# Side-chain swaps at an antibody interface with a PH domain-containing protein

The target, a PH domain-containing protein from Sodaliphilus pleomorphus: MAYEFTASRVSGDGNAVFPDKLIITDEFVIYRKSRVIGYKETKIRLSSVGSVSVRQHLLFADIIIESKGGNVIVARGFSRGEAREIADLLEE

The starting antibody Fv: VH: QITLKESGPTLVKPTQTLTLTCTFSGFSPTTGFIVDSWIRQPPGKALEWLALILNDDETYNNPSLKSRLTVTKDTSKNQVVLTMTNMDPVDTATYYCARIIDEEDEAYWGQGTLVTVSS VL: DIQMTQSPSSLSTSVGDRVTITCRASQGISNDLAWYQQKPGKAPKLLIYEASKLQSGVASRFSGSGSGTDFTFTISSLQPEDVATYFCQQLDPKNLTFGQGTKLEIK

Antibody residues are labelled HC (heavy chain) or LC (light chain), and unlabelled residues are the target's. Numbering is sequential along each chain shown.

The site comprised a hydrophobic loop (Leu58, Leu59, Phe60), a helix presenting positively charged Arg80 and Arg84, and loops around Val10 and Arg76. All structures and effects here came from computation, with no experimental measurement.

## 1. LC Asp32

The first mutant had tyrosine in place of LC Asp32, which formed salt bridges with Arg80 and Arg84. The swap was predicted to weaken binding greatly and was dropped. No reliable pose emerged, but a bulky, neutral ring probably could not replace a carboxylate beside these arginines.

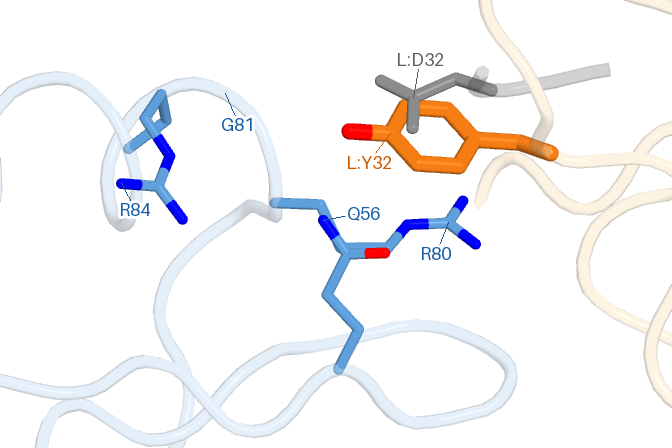
Tyrosine (orange, new) in place of LC Asp32 (gray, old), with target residues including Arg80 and Arg84 in blue. Throughout, dashed lines are the polar contacts of just the one model drawn; only those that persist from model to model count as bonds in the text.

## 2. LC Ser30

Histidine went in place of LC Ser30, which only grazed Arg84. Predicted binding was essentially unchanged, so serine stayed. The ring rested against Arg84, a contact that apparently added little.

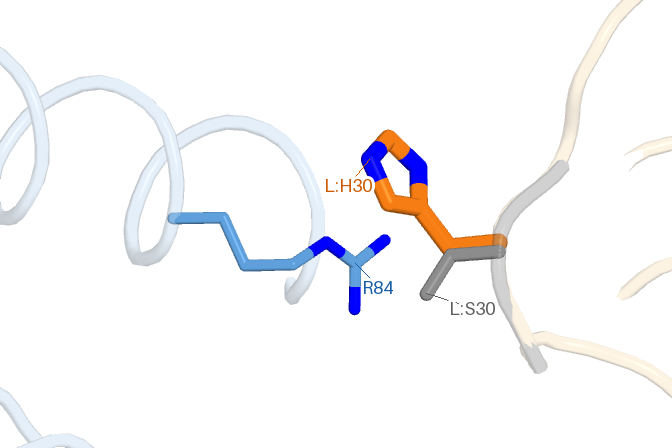
Histidine in place of LC Ser30, with Arg84.

## 3. HC Ile100

This mutant carried leucine in place of HC Ile100, which lay against Leu58 and Leu59. It was predicted to destabilize the complex and was set aside. The pose was too uncertain to explain why such a similar side chain fared worse.

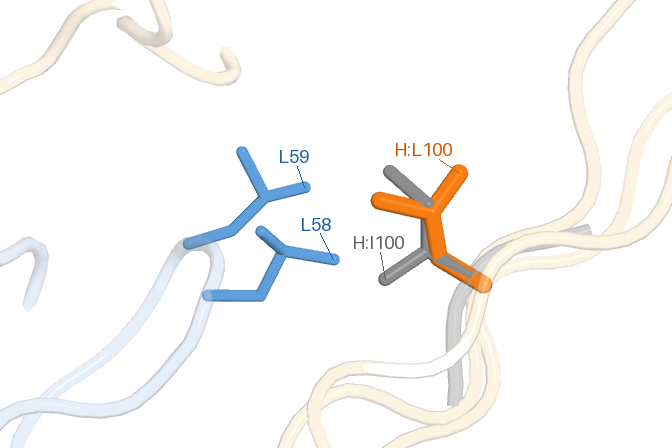
Leucine in place of HC Ile100, with Leu58 and Leu59.

## 4. LC Pro93

Phenylalanine was tried in place of LC Pro93, a CDR-L3 residue touching Phe60 and Ser79. The swap was predicted to strengthen binding, giving the best design so far. The aromatic ring kept those contacts and also reached Leu59, probably burying more of the hydrophobic loop.

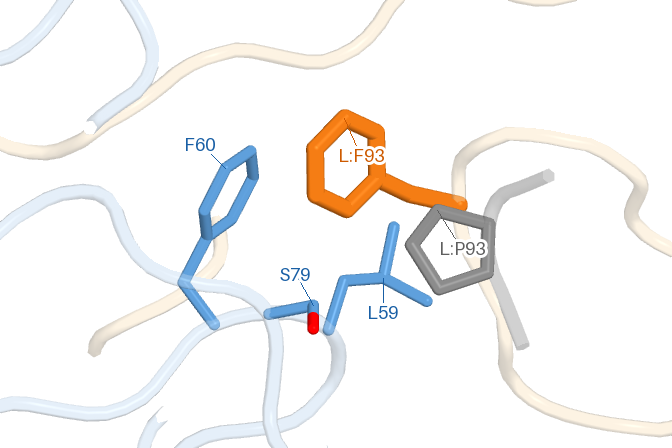
Phenylalanine in place of LC Pro93, with Leu59, Phe60 and Ser79.

## 5. HC Phe33 and LC Leu91

Methionine went in place of both HC Phe33, which touched Val10, Ser11, Phe60, Arg76 and Gly77, and LC Leu91, which touched Leu59. Predicted binding weakened, and neither was kept. LC Met91 added Leu58, while HC Met33 retained only Val10 and Phe60, and HC Glu58 lost hydrogen bonds. Losing the broad ring may have mattered, but neither swap was tested alone.

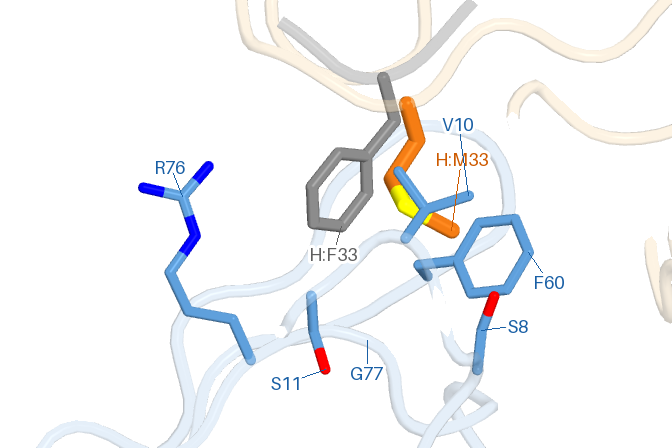
Methionine in place of HC Phe33, with Val10, Phe60 and Arg76.

## 6. LC Glu50

Next came leucine in place of LC Glu50, a salt-bridge partner of Arg80. This was predicted to destabilize the complex, so glutamate remained. Leucine touched Gln56 and Arg80, but nonpolar contact seemingly could not make up for the charge pair.

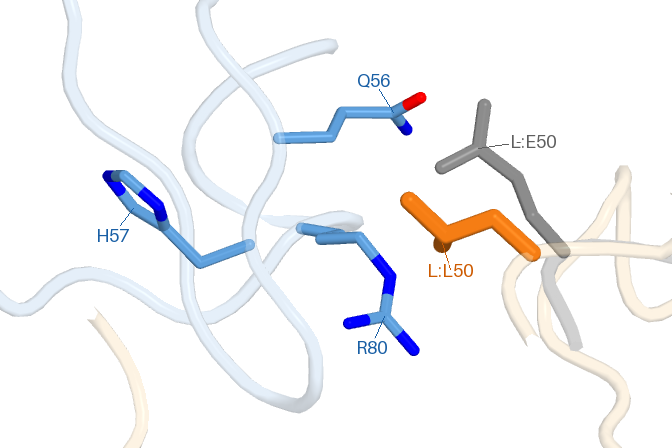
Leucine in place of LC Glu50, with Gln56 and Arg80.

## 7. HC Asp56

This mutant had serine in place of HC Asp56, which contacted Arg9 and Val10 from CDR-H2 and hydrogen-bonded to the Val10 backbone. Predicted to stabilize the complex, it became the best design so far. Serine only brushed Ser8 and Val10, while HC Phe33 shifted onto Ser8 and Arg9. These contacts did not clearly explain the gain.

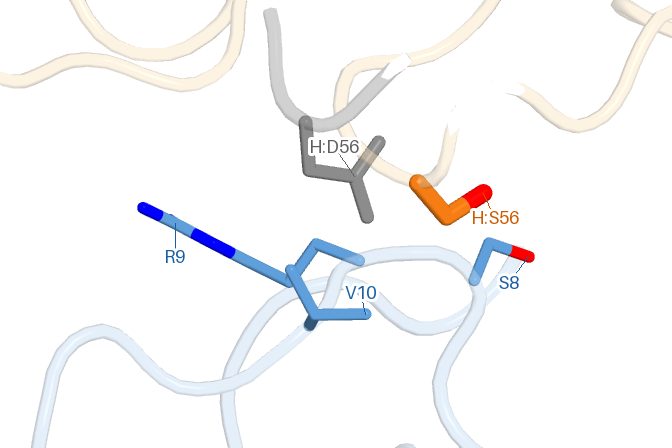
Serine in place of HC Asp56, with Ser8, Arg9 and Val10.

## 8. LC Asn31 and LC Phe93

Leucine went in place of LC Asn31, which skimmed Gln56 and Arg84, and tryptophan in place of LC Phe93, then resting on Phe60. The pair was predicted to weaken binding sharply and was discarded. With no dependable pose, crowding by tryptophan and loss of a polar group near the helix both remained guesses.

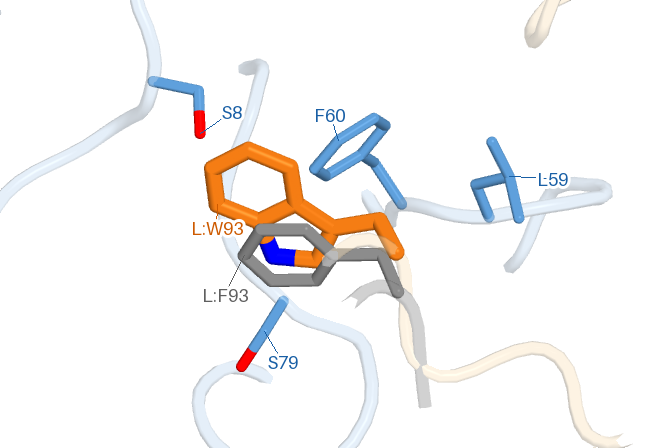
Tryptophan in place of LC Phe93, with Leu59, Phe60 and Ser79.

## 9. HC Glu103 and LC Ser30

Arginine in place of HC Glu103, which touched His57, came with histidine in place of LC Ser30, which grazed Arg84. Together they were predicted to strengthen binding, and both entered the best design so far.

HC Arg103 hydrogen-bonded to His57 and formed a salt bridge with Asp62, despite the like charge of nearby Arg76. LC His30 leaned on Arg84. Since histidine alone had changed little in an earlier background, arginine was the likelier contributor.

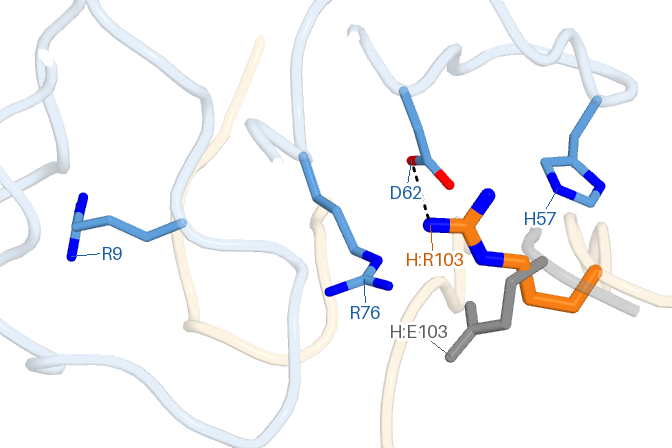
Arginine in place of HC Glu103, with His57, Asp62 and Arg76.

## 10. LC Ile29 and LC Asp32

This mutant combined glutamine in place of LC Ile29, which scarcely reached Arg84, with glutamate in place of LC Asp32, the partner of Arg80 and Arg84. It was predicted to destabilize the complex severely and was dropped. LC Gln29 made no lasting contact, and LC Glu32 touched Arg80 without the salt bridges. The longer acid may have misplaced its charge, though the glutamine could also have disturbed CDR-L1.

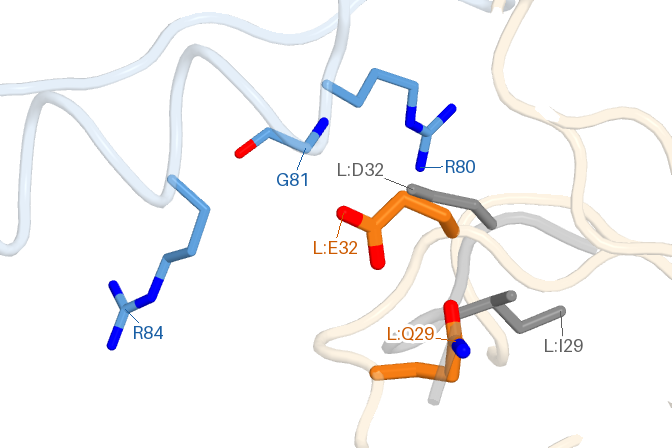
Glutamate in place of LC Asp32 and glutamine in place of LC Ile29, with Arg80 and Arg84.

## 11. HC Thr31

Asparagine was tried in place of HC Thr31, whose backbone hydrogen-bonded to that of Gly12. The prediction was weaker binding, so threonine stayed. Asparagine had no stable target contact, and HC Phe33 and HC Asn55 lost their bonds to the Val10 backbone. Branched threonine may have helped hold CDR-H1 in shape.

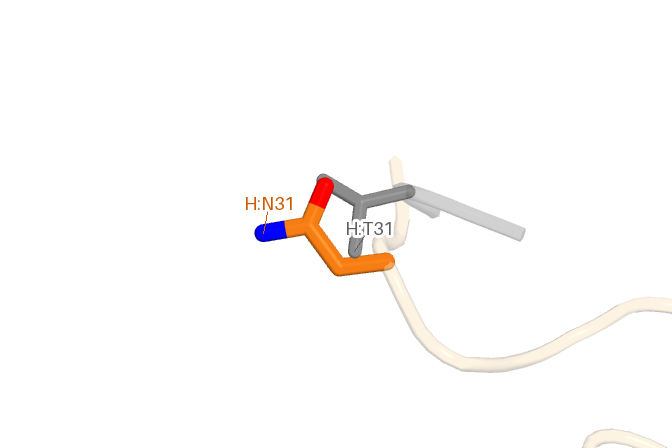
Asparagine in place of HC Thr31, with no target residue near enough to draw.

## 12. LC Glu50

Leucine in place of LC Glu50, still paired with Arg80, was tested in the updated background. It was again predicted to weaken binding and was rejected. As before, it touched Gln56 and Arg80 without a salt bridge, suggesting the same cost.

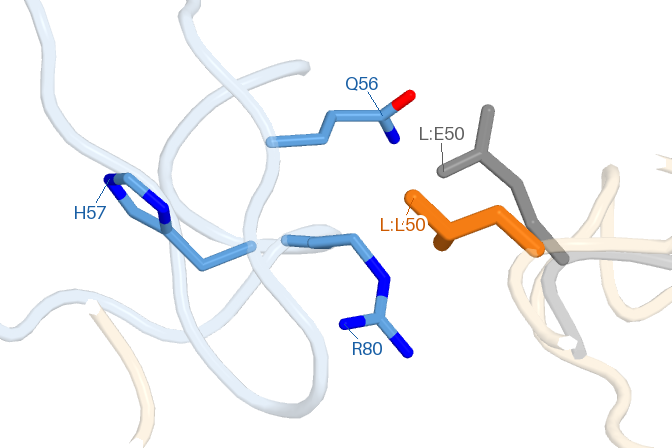
Leucine in place of LC Glu50, with Gln56, His57 and Arg80.

## 13. HC Phe33

Proline went in place of HC Phe33, which touched Val10, Ser11, Phe60 and Arg76 and shared a backbone hydrogen bond with Val10. The swap was predicted to destabilize the complex and was not kept. Only packing against Val10 and Phe60 survived, plausibly because proline is smaller and lacks a backbone NH.

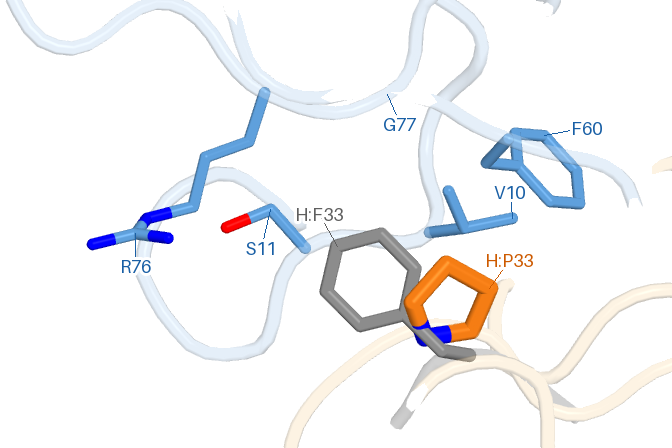
Proline in place of HC Phe33, with Val10, Ser11, Phe60 and Arg76.

## 14. LC Glu50

This mutant put glutamine in place of LC Glu50, the CDR-L2 partner of Arg80. Binding was predicted to weaken greatly, and glutamate stayed. Glutamine touched Arg80 and bonded to the His57 backbone, but lost the salt bridge. Its similar shape pointed to charge as the missing property, although the contacts did not explain why it cost more than leucine.

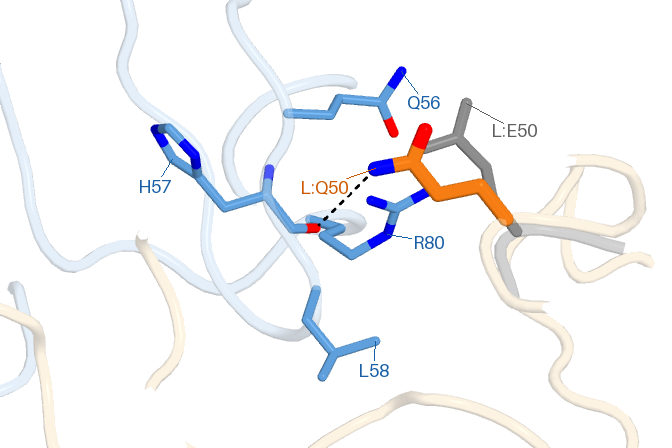
Glutamine in place of LC Glu50, with His57 and Arg80.

## 15. HC Ile100

Tryptophan went in place of HC Ile100, which sat against Leu58 and Leu59. Predicted stability hardly moved, so isoleucine was retained. Tryptophan touched the same leucines. Given the earlier leucine result, size alone could not account for this position's preferences.

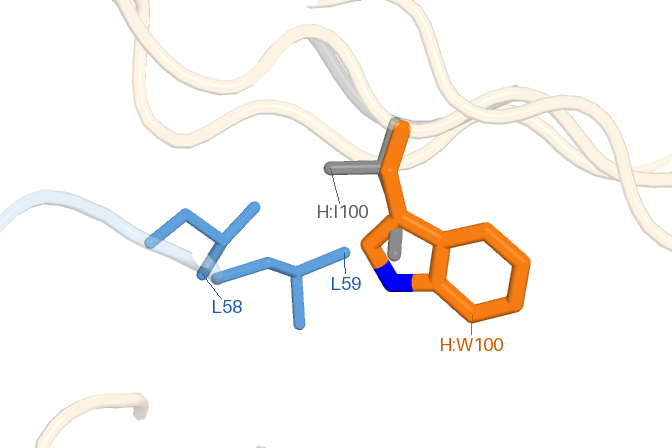
Tryptophan in place of HC Ile100, with Leu58 and Leu59.

## 16. HC Tyr60 and HC Asp102

Leucine was put in place of both HC Tyr60, which brushed Ser8, and HC Asp102, which hydrogen-bonded to the backbone of Leu58, Leu59 and Phe60. The mutant was predicted to destabilize the complex greatly and was discarded. It gave no trustworthy pose. A leucine side chain cannot accept hydrogen bonds as aspartate does, a plausible cause that could not be separated from the tyrosine's loss.

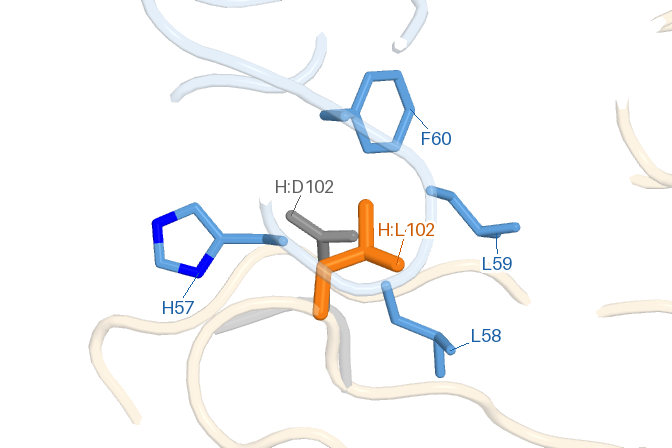
Leucine in place of HC Asp102, laid onto the earlier design's pose, with Leu58, Leu59 and Phe60.

## 17. HC Phe33 and LC Asn31

Leucine in place of HC Phe33, which spanned Val10, Ser11, Phe60 and Arg76, accompanied aspartate in place of LC Asn31, which hydrogen-bonded to Arg80. Much weaker binding was predicted, and neither was kept. LC Asp31 gained salt bridges with Arg80 and Arg84, but HC Leu33 touched only Phe60. Lost contact around Val10 may have outweighed the new charge pairs, though neither swap was isolated.

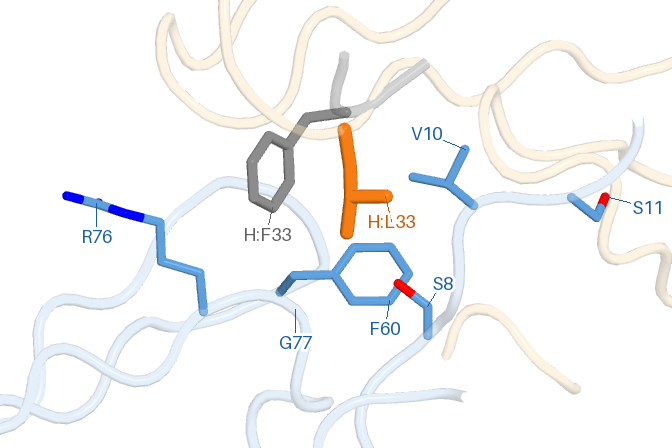
Leucine in place of HC Phe33, with Val10, Phe60 and Arg76.

## 18. HC Asp102

Glutamate went in place of HC Asp102, which touched Phe60 and bonded to the backbone from Leu58 to Phe60. It was predicted to weaken binding severely and was rejected. Glutamate kept those bonds and added contacts, including His57, but HC Phe33 lost Ser11, Arg76 and its hydrogen bond to Val10. The extra methylene perhaps displaced the neighbouring interface.

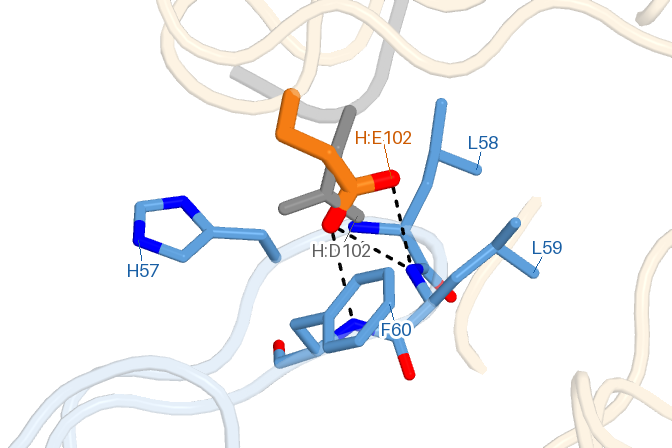
Glutamate in place of HC Asp102, with His57, Leu58, Leu59 and Phe60.

## What the target wants from a binder

The best design overall was mutant 9: VH: QITLKESGPTLVKPTQTLTLTCTFSGFSPTTGFIVDSWIRQPPGKALEWLALILNSDETYNNPSLKSRLTVTKDTSKNQVVLTMTNMDPVDTATYYCARIIDREDEAYWGQGTLVTVSS VL: DIQMTQSPSSLSTSVGDRVTITCRASQGIHNDLAWYQQKPGKAPKLLIYEASKLQSGVASRFSGSGSGTDFTFTISSLQPEDVATYFCQQLDFKNLTFGQGTKLEIK

It carried HC Ser56, HC Arg103, LC His30 and LC Phe93. It was predicted to bind far more strongly than the start, with moderate confidence in the modelled interface.

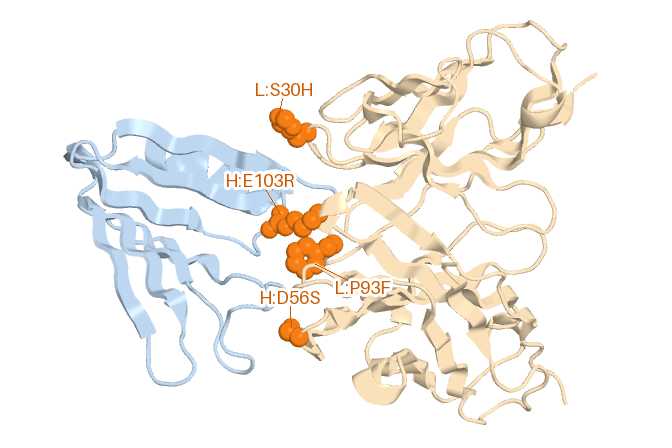
The final complex, with the target pale blue, the binder pale orange and side chains differing from the start as orange spheres.

At the helix, the predictions favored acids: LC Asp32 facing Arg80 and Arg84, and LC Glu50 facing Arg80. At the hydrophobic loop, they favored short HC Asp102 for bonding to the backbone, with nonpolar cover from LC Phe93 and from isoleucine or tryptophan at HC 100. Along the Val10 loop, they preferred aromatic HC Phe33, branched HC Thr31 and small, neutral HC Ser56. Positive HC Arg103 appeared to suit Asp62.

The predictions argued against neutralizing or lengthening the key acids, replacing the ring at HC 33, or using leucine at HC 100. Even conservative swaps could be costly, and extra contacts at one position did not guarantee stronger predicted binding.